# A nanobody against lumazine synthase

The nanobody covered a mostly helical surface of bacterial 6,7-dimethyl-8-ribityllumazine synthase, where hydrophobic side chains lay among charged residues and neighbouring loops.

Target sequence: MARIFEGGLSGEGARFGLVVSRFNELITRPLLEGALGALRRHGVREEDVDVAWVPGAFEIPVVAQKMAESGRYNAVVALGAVIRGATPHFDYVAGEAAKGVAAAALKTGVPVIFGVLTTDTIEQAVERAGTKGGNKGWDAAVSAVEMADLMRRLSRAVEEDGHRVVEQ

Starting nanobody sequence: QWQLVESGGGLVQAGGSLRLSCTASGFSIRNRLAGWYRQTAGNEREWVAFITSSGFTAYADSVKGRFTISRDNAKNTVYLQMNSLKPEDTAVYYCATQDLDYGSPVSWGQGTPVTVSS

Folding the sequences together gives this model.
Amino acid sequence: MARIFEGGLSGEGARFGLVVSRFNELITRPLLEGALGALRRHGVREEDVDVAWVPGAFEIPVVAQKMAESGRYNAVVALGAVIRGATPHFDYVAGEAAKGVAAAALKTGVPVIFGVLTTDTIEQAVERAGTKGGNKGWDAAVSAVEMADLMRRLSRAVEEDGHRVVEQ
Amino acid sequence: QWQLVESGGGLVQAGGSLRLSCTASGFSIRNRLAGWYRQTAGNEREWVAFITSSGFTAYADSVKGRFTISRDNAKNTVYLQMNSLKPEDTAVYYCATQDLDYGSPVSWGQGTPVTVSS
């Protein structure tokens, strides 16, 4: 019979790092507010959340990796906005941010959630930052809670299986 | 030089209304994203509302249905109409703009205090 692991949505006892780009700050501030609201809604204490501001999305990966390597966080959330008309080298910035976030997660084994808006227009970004299209910061933080709990459950299962082997 | 000046803040009773204005000088708001933010002592600035150059608006959940953001490009001014005010709305209110097409830095005003008494 297959053993099924699913992360729950309780963030009690978990710690989170948020990396927020200042570029497009008018958009990324509501993204941050959404993320903080989601964490609070799911039982995360304010003192268990650290926020780091970086100049732009290109600087997100190095800080996300540093937070993930620290061992302090159960998940990290990257928040930013990369908009084609407003961001020079749009495709390069968006691609490097996504690659770097994925690499940081794989290297450290700590979930790093990509909550960076990549849109063609400012209106598209606004629609996903607290409008009728939802808030990507909120959604990213909910994913971080789920992933933090999933990783915890997997780690406990590995420990429990190791104890059974030793007992024999 | 380049500046944003907020006005219209003050003391008001709960349930009352205020209209904030934010006037730009030295540059045009016509093609800029504009927004209102607020801050209480010891806390980060909190997003309240923004309006795009095309007139598309969005609001924080805490103010939906009570606050209305608008712009008058001819007067180079952004407004925040605040109705049904609550003590929780007490803060310093800041106006901000950004021209995202050119990667310009955010321009912030100096803030206008709003106090809502119970």

All structures and binding effects described here were computed, and none was measured. Numbering is sequential along each chain and follows no antibody scheme.

One target helix carried Leu26, Ile27 and Pro30, and another carried Ile122, Glu123 and Val126. The nanobody met them with its framework and all three binding loops, CDR1 to CDR3. Each design was made from, and compared with, the best one so far, called the parent sequence.

## The binding loops and the two helices

F56Y left predicted binding about the same. In CDR2, Phe56 had rested against target Val126 and Glu127, whereas tyrosine kept only Val126. Elsewhere, binder Glu44 gained a hydrogen bond to target Trp53. The exchange brought no net benefit, and the edit was not kept.

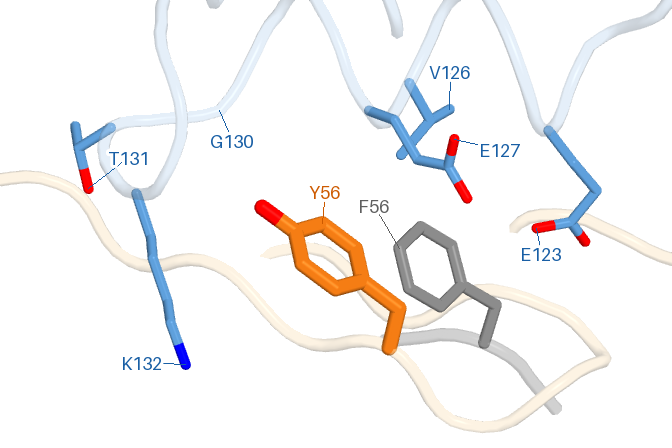
F56Y near target Glu123, Val126 and Glu127, with the old side chain gray, the new one orange and target residues blue. Only one of the repeated predictions is pictured each time, with dashes for its possible hydrogen bonds; the text counts only contacts that most of the models share.

G103K also ranked level with the parent sequence and was dropped. This CDR3 glycine had grazed target Phe23, and lysine found no lasting partner, although neighbouring binder Tyr102 gained contacts with target Ile83 and Arg84.

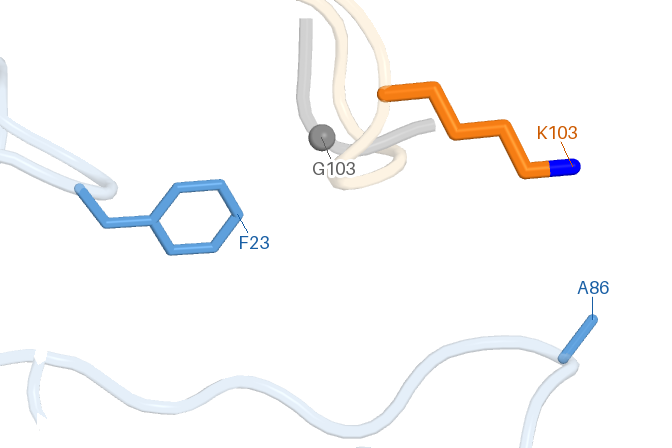
G103K near target Phe23 and Ala86.

L33V was predicted to bind more weakly. Leu33 in CDR1 had bridged the helices by touching target Leu26, Ile27 and Ile122. With valine, the nanobody could not be placed reliably. The shorter side chain may have failed to span this hydrophobic patch.

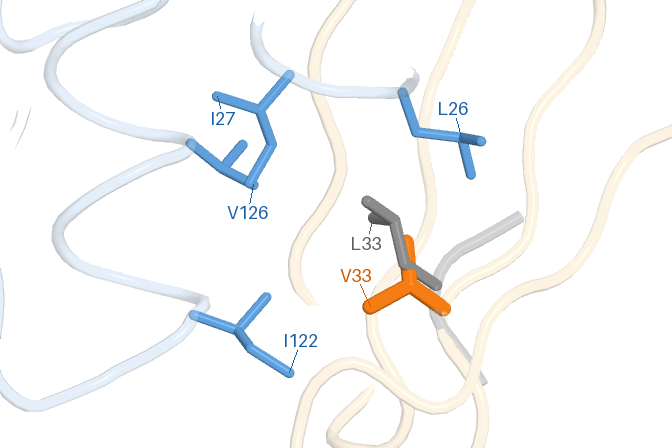
L33V with target Leu26, Ile27, Ile122 and Val126.

F56V ranked better and entered the parent sequence. Valine gave up the ring's contacts with target Val126 and Glu127 and only brushed Thr131. Binder Tyr102 gained contact with target Phe23, while binder Glu46 lost target Glu33. These contacts did not readily explain the improvement.

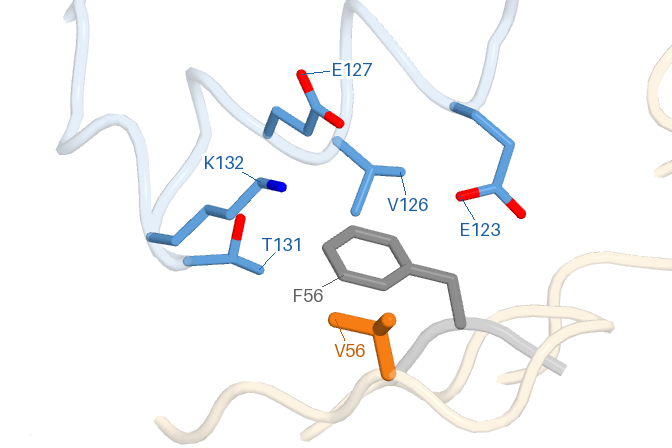
F56V near target Val126, Glu127 and Thr131.

## CDR3 around target Leu26

D101L+V106A was predicted to bind more tightly, and both edits were carried forward. Binder Asp101 had lacked a steady partner, while leucine lightly touched target Gly85, Ala86 and Ile122. Binder Ala106 met target Glu25 as well as Leu26, which valine had already reached. Binder Gln98 traded a hydrogen bond to target Asn24 for one to the Leu26 backbone, and both it and binder Leu100 settled against Asn24. Binder Tyr102 lost target Phe23. The smaller alanine may have let the loop sit closer, but neither edit could be credited alone.

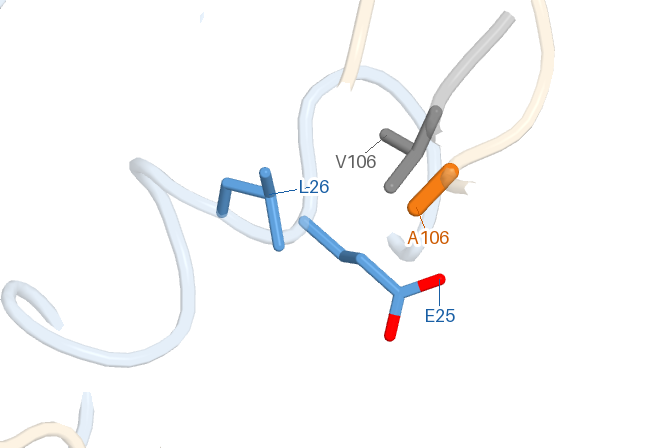
V106A beside target Glu25 and Leu26.

With A96L, predicted binding was far weaker. Ala96, at the base of CDR3, had lain directly against target Leu26, and the leucine design yielded no dependable arrangement of the complex. There was probably too little room for the larger side chain.

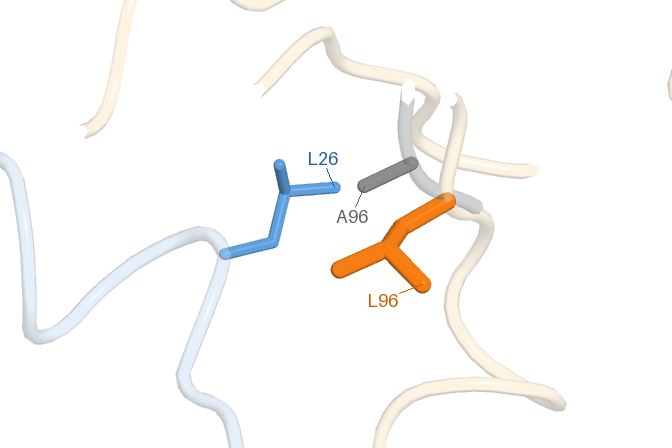
A96L beside target Leu26.

Y102V had an essentially neutral predicted effect and was not kept. Binder Tyr102 had skimmed target Ala86, and valine skimmed Phe23 instead, suggesting that the ring contributed little in this parent sequence.

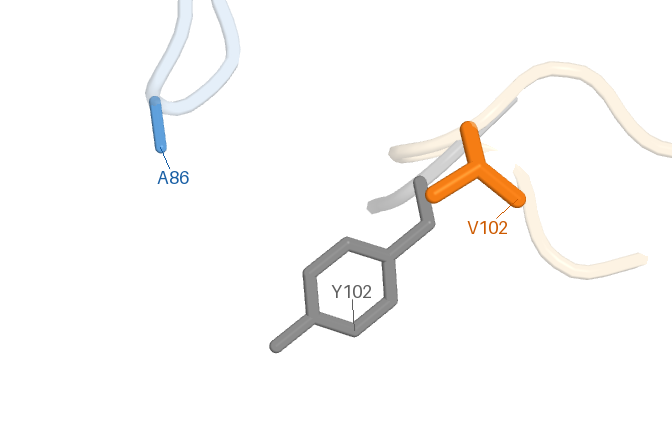
Y102V near target Ala86.

Q98H+L100W was predicted to destabilize the complex severely. Binder Gln98 had touched target Asn24 and Leu26 and hydrogen-bonded to the latter's backbone, while binder Leu100 had nestled among target Asn24, Ile27 and Ile122. No reliable binding geometry emerged for the pair. Histidine may have lost the hydrogen bond, or tryptophan may have overfilled the space, but their effects could not be separated.

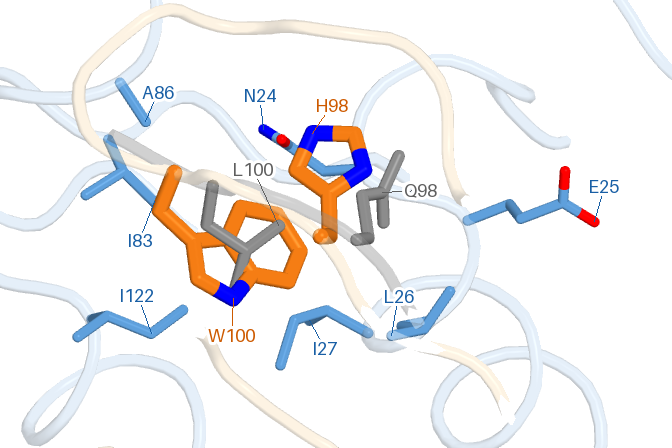
Q98H+L100W with target Asn24, Leu26, Ile27 and Ile122.

## The CDR2 and CDR3 sides of the interface

V56I+A106V ranked worse. Binder Val56 had by now only a faint contact with target Val126, and isoleucine lay against Glu123 instead. Binder Val106 kept target Leu26 but lost Glu25. Binder Gln98 switched its hydrogen bond back to target Asn24, and both it and Leu100 lost their packing there, although binder Leu33 regained target Ile122. This reversal in CDR3 fitted a preference for alanine at 106, without isolating it.

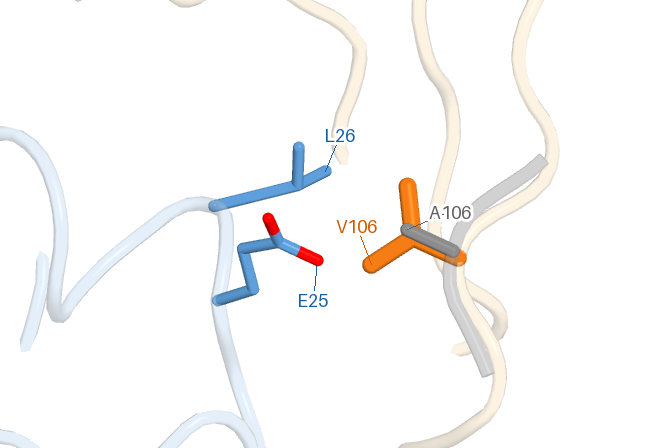
A106V beside target Glu25 and Leu26.

The predicted effect of F50G was negative. Phe50 in CDR2 had covered target Pro30 and Val126, one from each helix, and glycine held no steady contact. Removing the ring probably left those nonpolar surfaces less well buried.

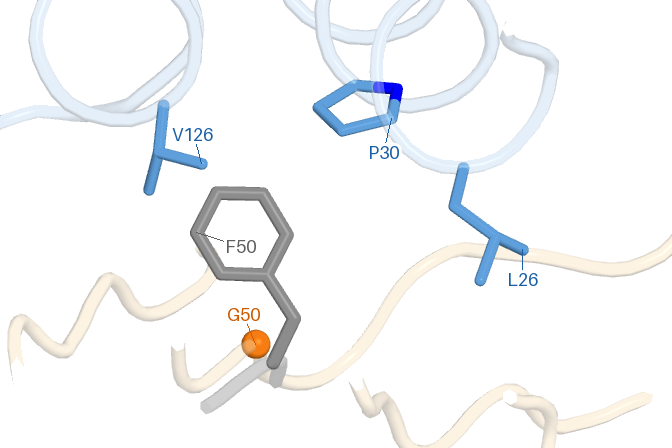
F50G with target Leu26, Pro30 and Val126.

For T97V+Y102T, predicted binding was weaker. Binder residue 97 remained in marginal contact with target Leu26. Binder Thr102 replaced tyrosine's light touch on target Ala86 with a backbone-to-backbone hydrogen bond to Asn24, and binder Gly103 and Ser104 bonded to the backbones of target Glu25 and Arg22, respectively. However, binder Gln98 lost its bond to target Leu26, and both it and Leu100 came away from target Asn24. The rearrangement apparently cost more than the new hydrogen bonds repaid, though either edit could have caused it.

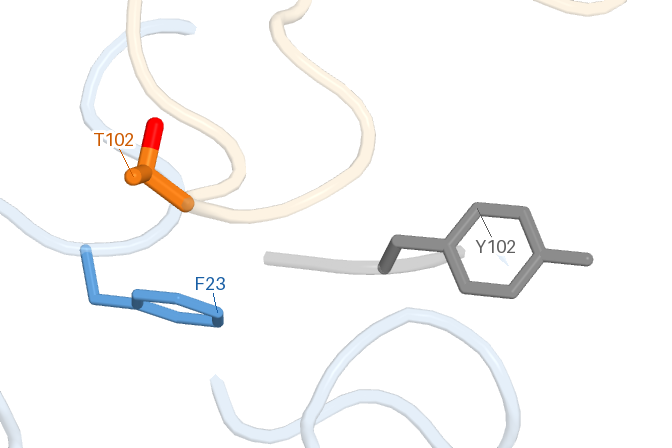
Y102T near target Phe23, with the old binder laid onto the new pose.

## The base of CDR3 and neighbouring CDR1

A96I ranked far worse. Binder Ala96 had fitted against target Leu26, but isoleucine left the nanobody's placement uncertain. As with leucine, excess bulk was the likely cause, since a hydrophobic side chain helps only where it fits.

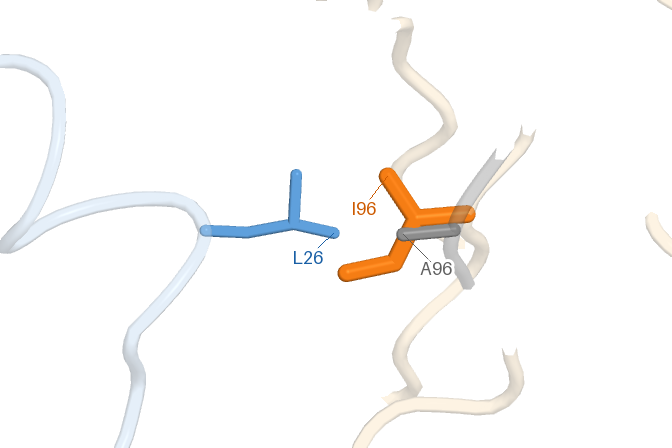
A96I beside target Leu26.

A106I was predicted to bind much more weakly. Isoleucine still touched target Glu25 and Leu26, as alanine had. Yet binder Gln98 lost its contact with target Asn24 and its bond to the Leu26 backbone, and framework Trp108 lost target Arg29. The larger residue may have propped its neighbours away from the helix.

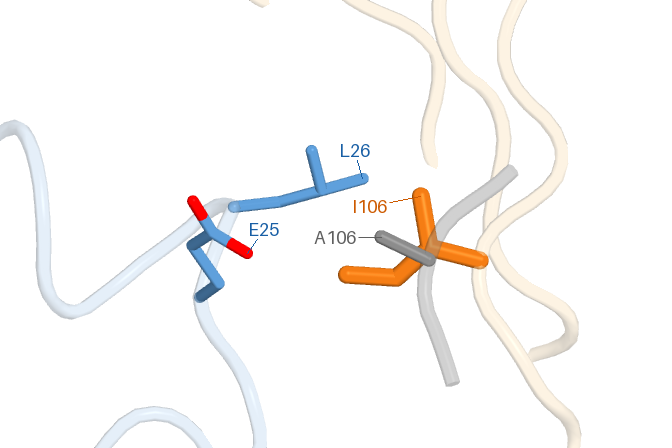
A106I beside target Glu25 and Leu26.

S28T made no appreciable difference to predicted binding, so the parent sequence stood. Neither serine nor threonine at this CDR1 position engaged the target consistently, which probably explained the tolerance.

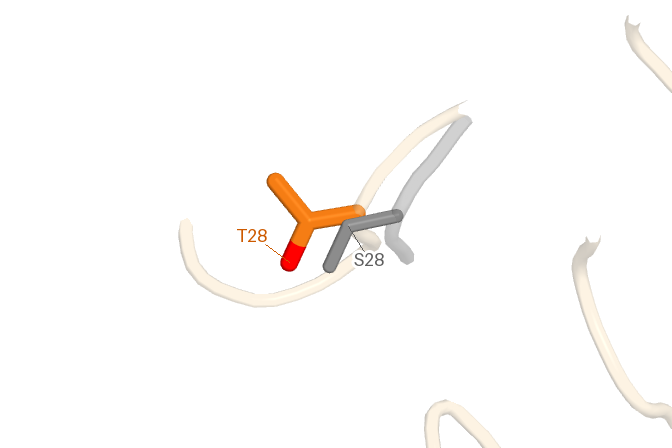
S28T, with no target residue close enough to be drawn.

L33W had a strongly negative predicted effect. Binder Leu33 had leaned on target Leu26 and Ile27, and tryptophan gave no trustworthy model of the complex. Together with the valine result, this suggested a space suited to leucine's size and shape.

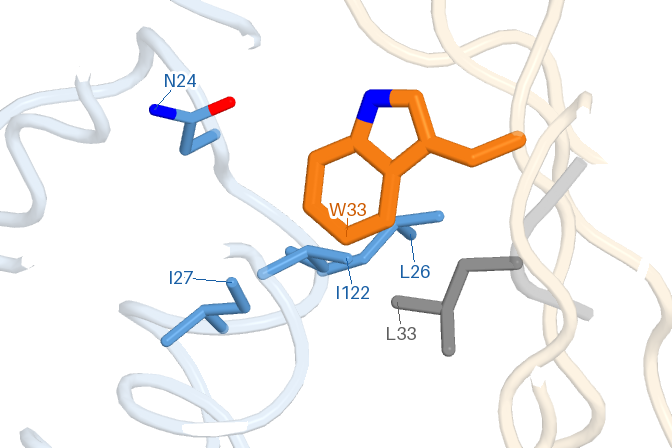
L33W with target Asn24, Leu26, Ile27 and Ile122.

A106Y was predicted to destabilize the complex greatly. Binder Ala106 had sat against target Glu25 and Leu26, whereas the tyrosine design could not be positioned with confidence. Crowding was again plausible, because tyrosine is larger still than isoleucine.

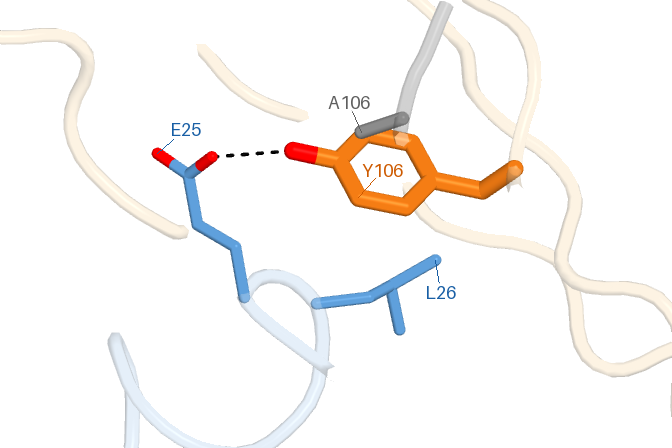
A106Y beside target Glu25 and Leu26.

A96V+L100I ranked far worse. Binder Ala96 had contacted target Leu26, and binder Leu100 had contacted target Asn24, Ile27 and Ile122, but the new complex was too uncertain to interpret. Both replacements branch close to the backbone, which can hinder tight packing. Valine's bulk fitted the earlier pattern at 96, so the effect of isoleucine at 100 remained unknown.

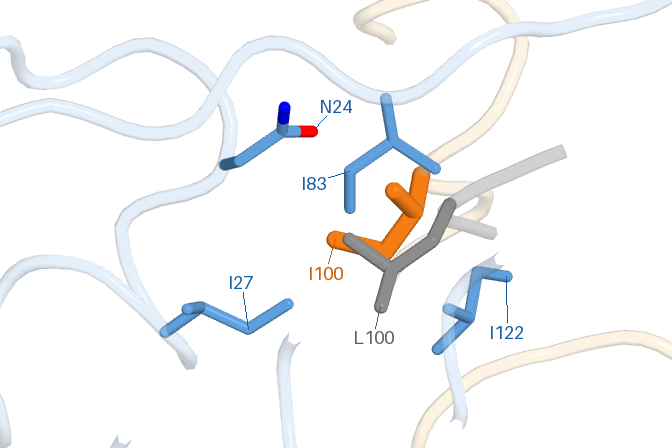
L100I with target Asn24, Ile27, Ile83 and Ile122.

## CDR2 beside target Val126

V56F was predicted to stabilize the complex and was kept. Where valine had only grazed target Val126, phenylalanine lay across Glu123, Val126 and Glu127, although binder Thr52 lost its contact with Val126. An aromatic ring can cover both a valine and the nonpolar stems of glutamates. Because the opposite edit had ranked better before D101L+V106A, the preference here may have depended on how CDR3 seated the nanobody.

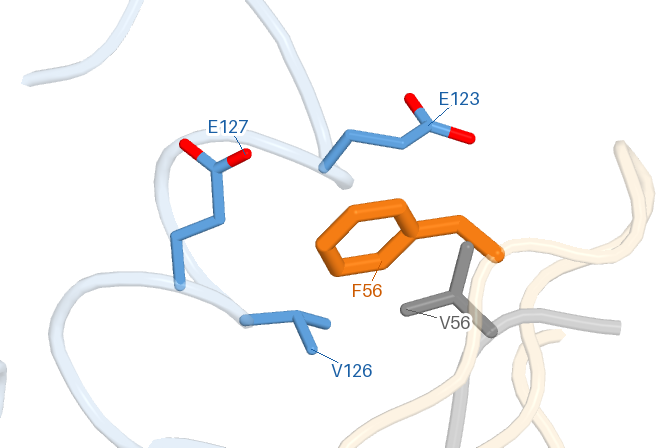
V56F with target Glu123, Val126 and Glu127.

## The whole interface

That design was the best overall. It differed from the start only by D101L+V106A and ranked far better, with moderate confidence in its predicted interface.

Final nanobody sequence: QWQLVESGGGLVQAGGSLRLSCTASGFSIRNRLAGWYRQTAGNEREWVAFITSSGFTAYADSVKGRFTISRDNAKNTVYLQMNSLKPEDTAVYYCATQDLLYGSPASWGQGTPVTVSS

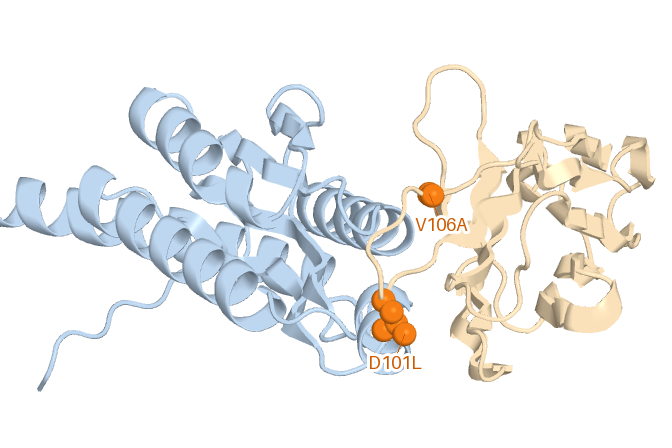
The final complex, with the target pale blue, the binder pale orange and the side chains that differ from the start as orange spheres.

The predictions favored a close fit around target Leu26, with small alanines at binder positions 96 and 106, leucine at 33, and phenylalanine at 50 bridging the helices. The best design also had Gln98 hydrogen-bonded to the target backbone, and Leu100 and Leu101 against target Ile122, although none of these three was varied alone.

Around this core, framework Tyr37, Trp47 and Trp108 lined the Leu26 helix, and binder Thr52 and Ser54 hydrogen-bonded to target Glu123; these positions went untested. Binder position 56 favored phenylalanine in the final setting, while single edits at 28, 102 and 103 mattered little.

The predictions argued against removing the ring at binder position 50, shrinking or enlarging Leu33, and disturbing the Gln98 hydrogen bond. Most consistently, they disfavored added bulk at 96 and 106, where the target's helix appeared to need room.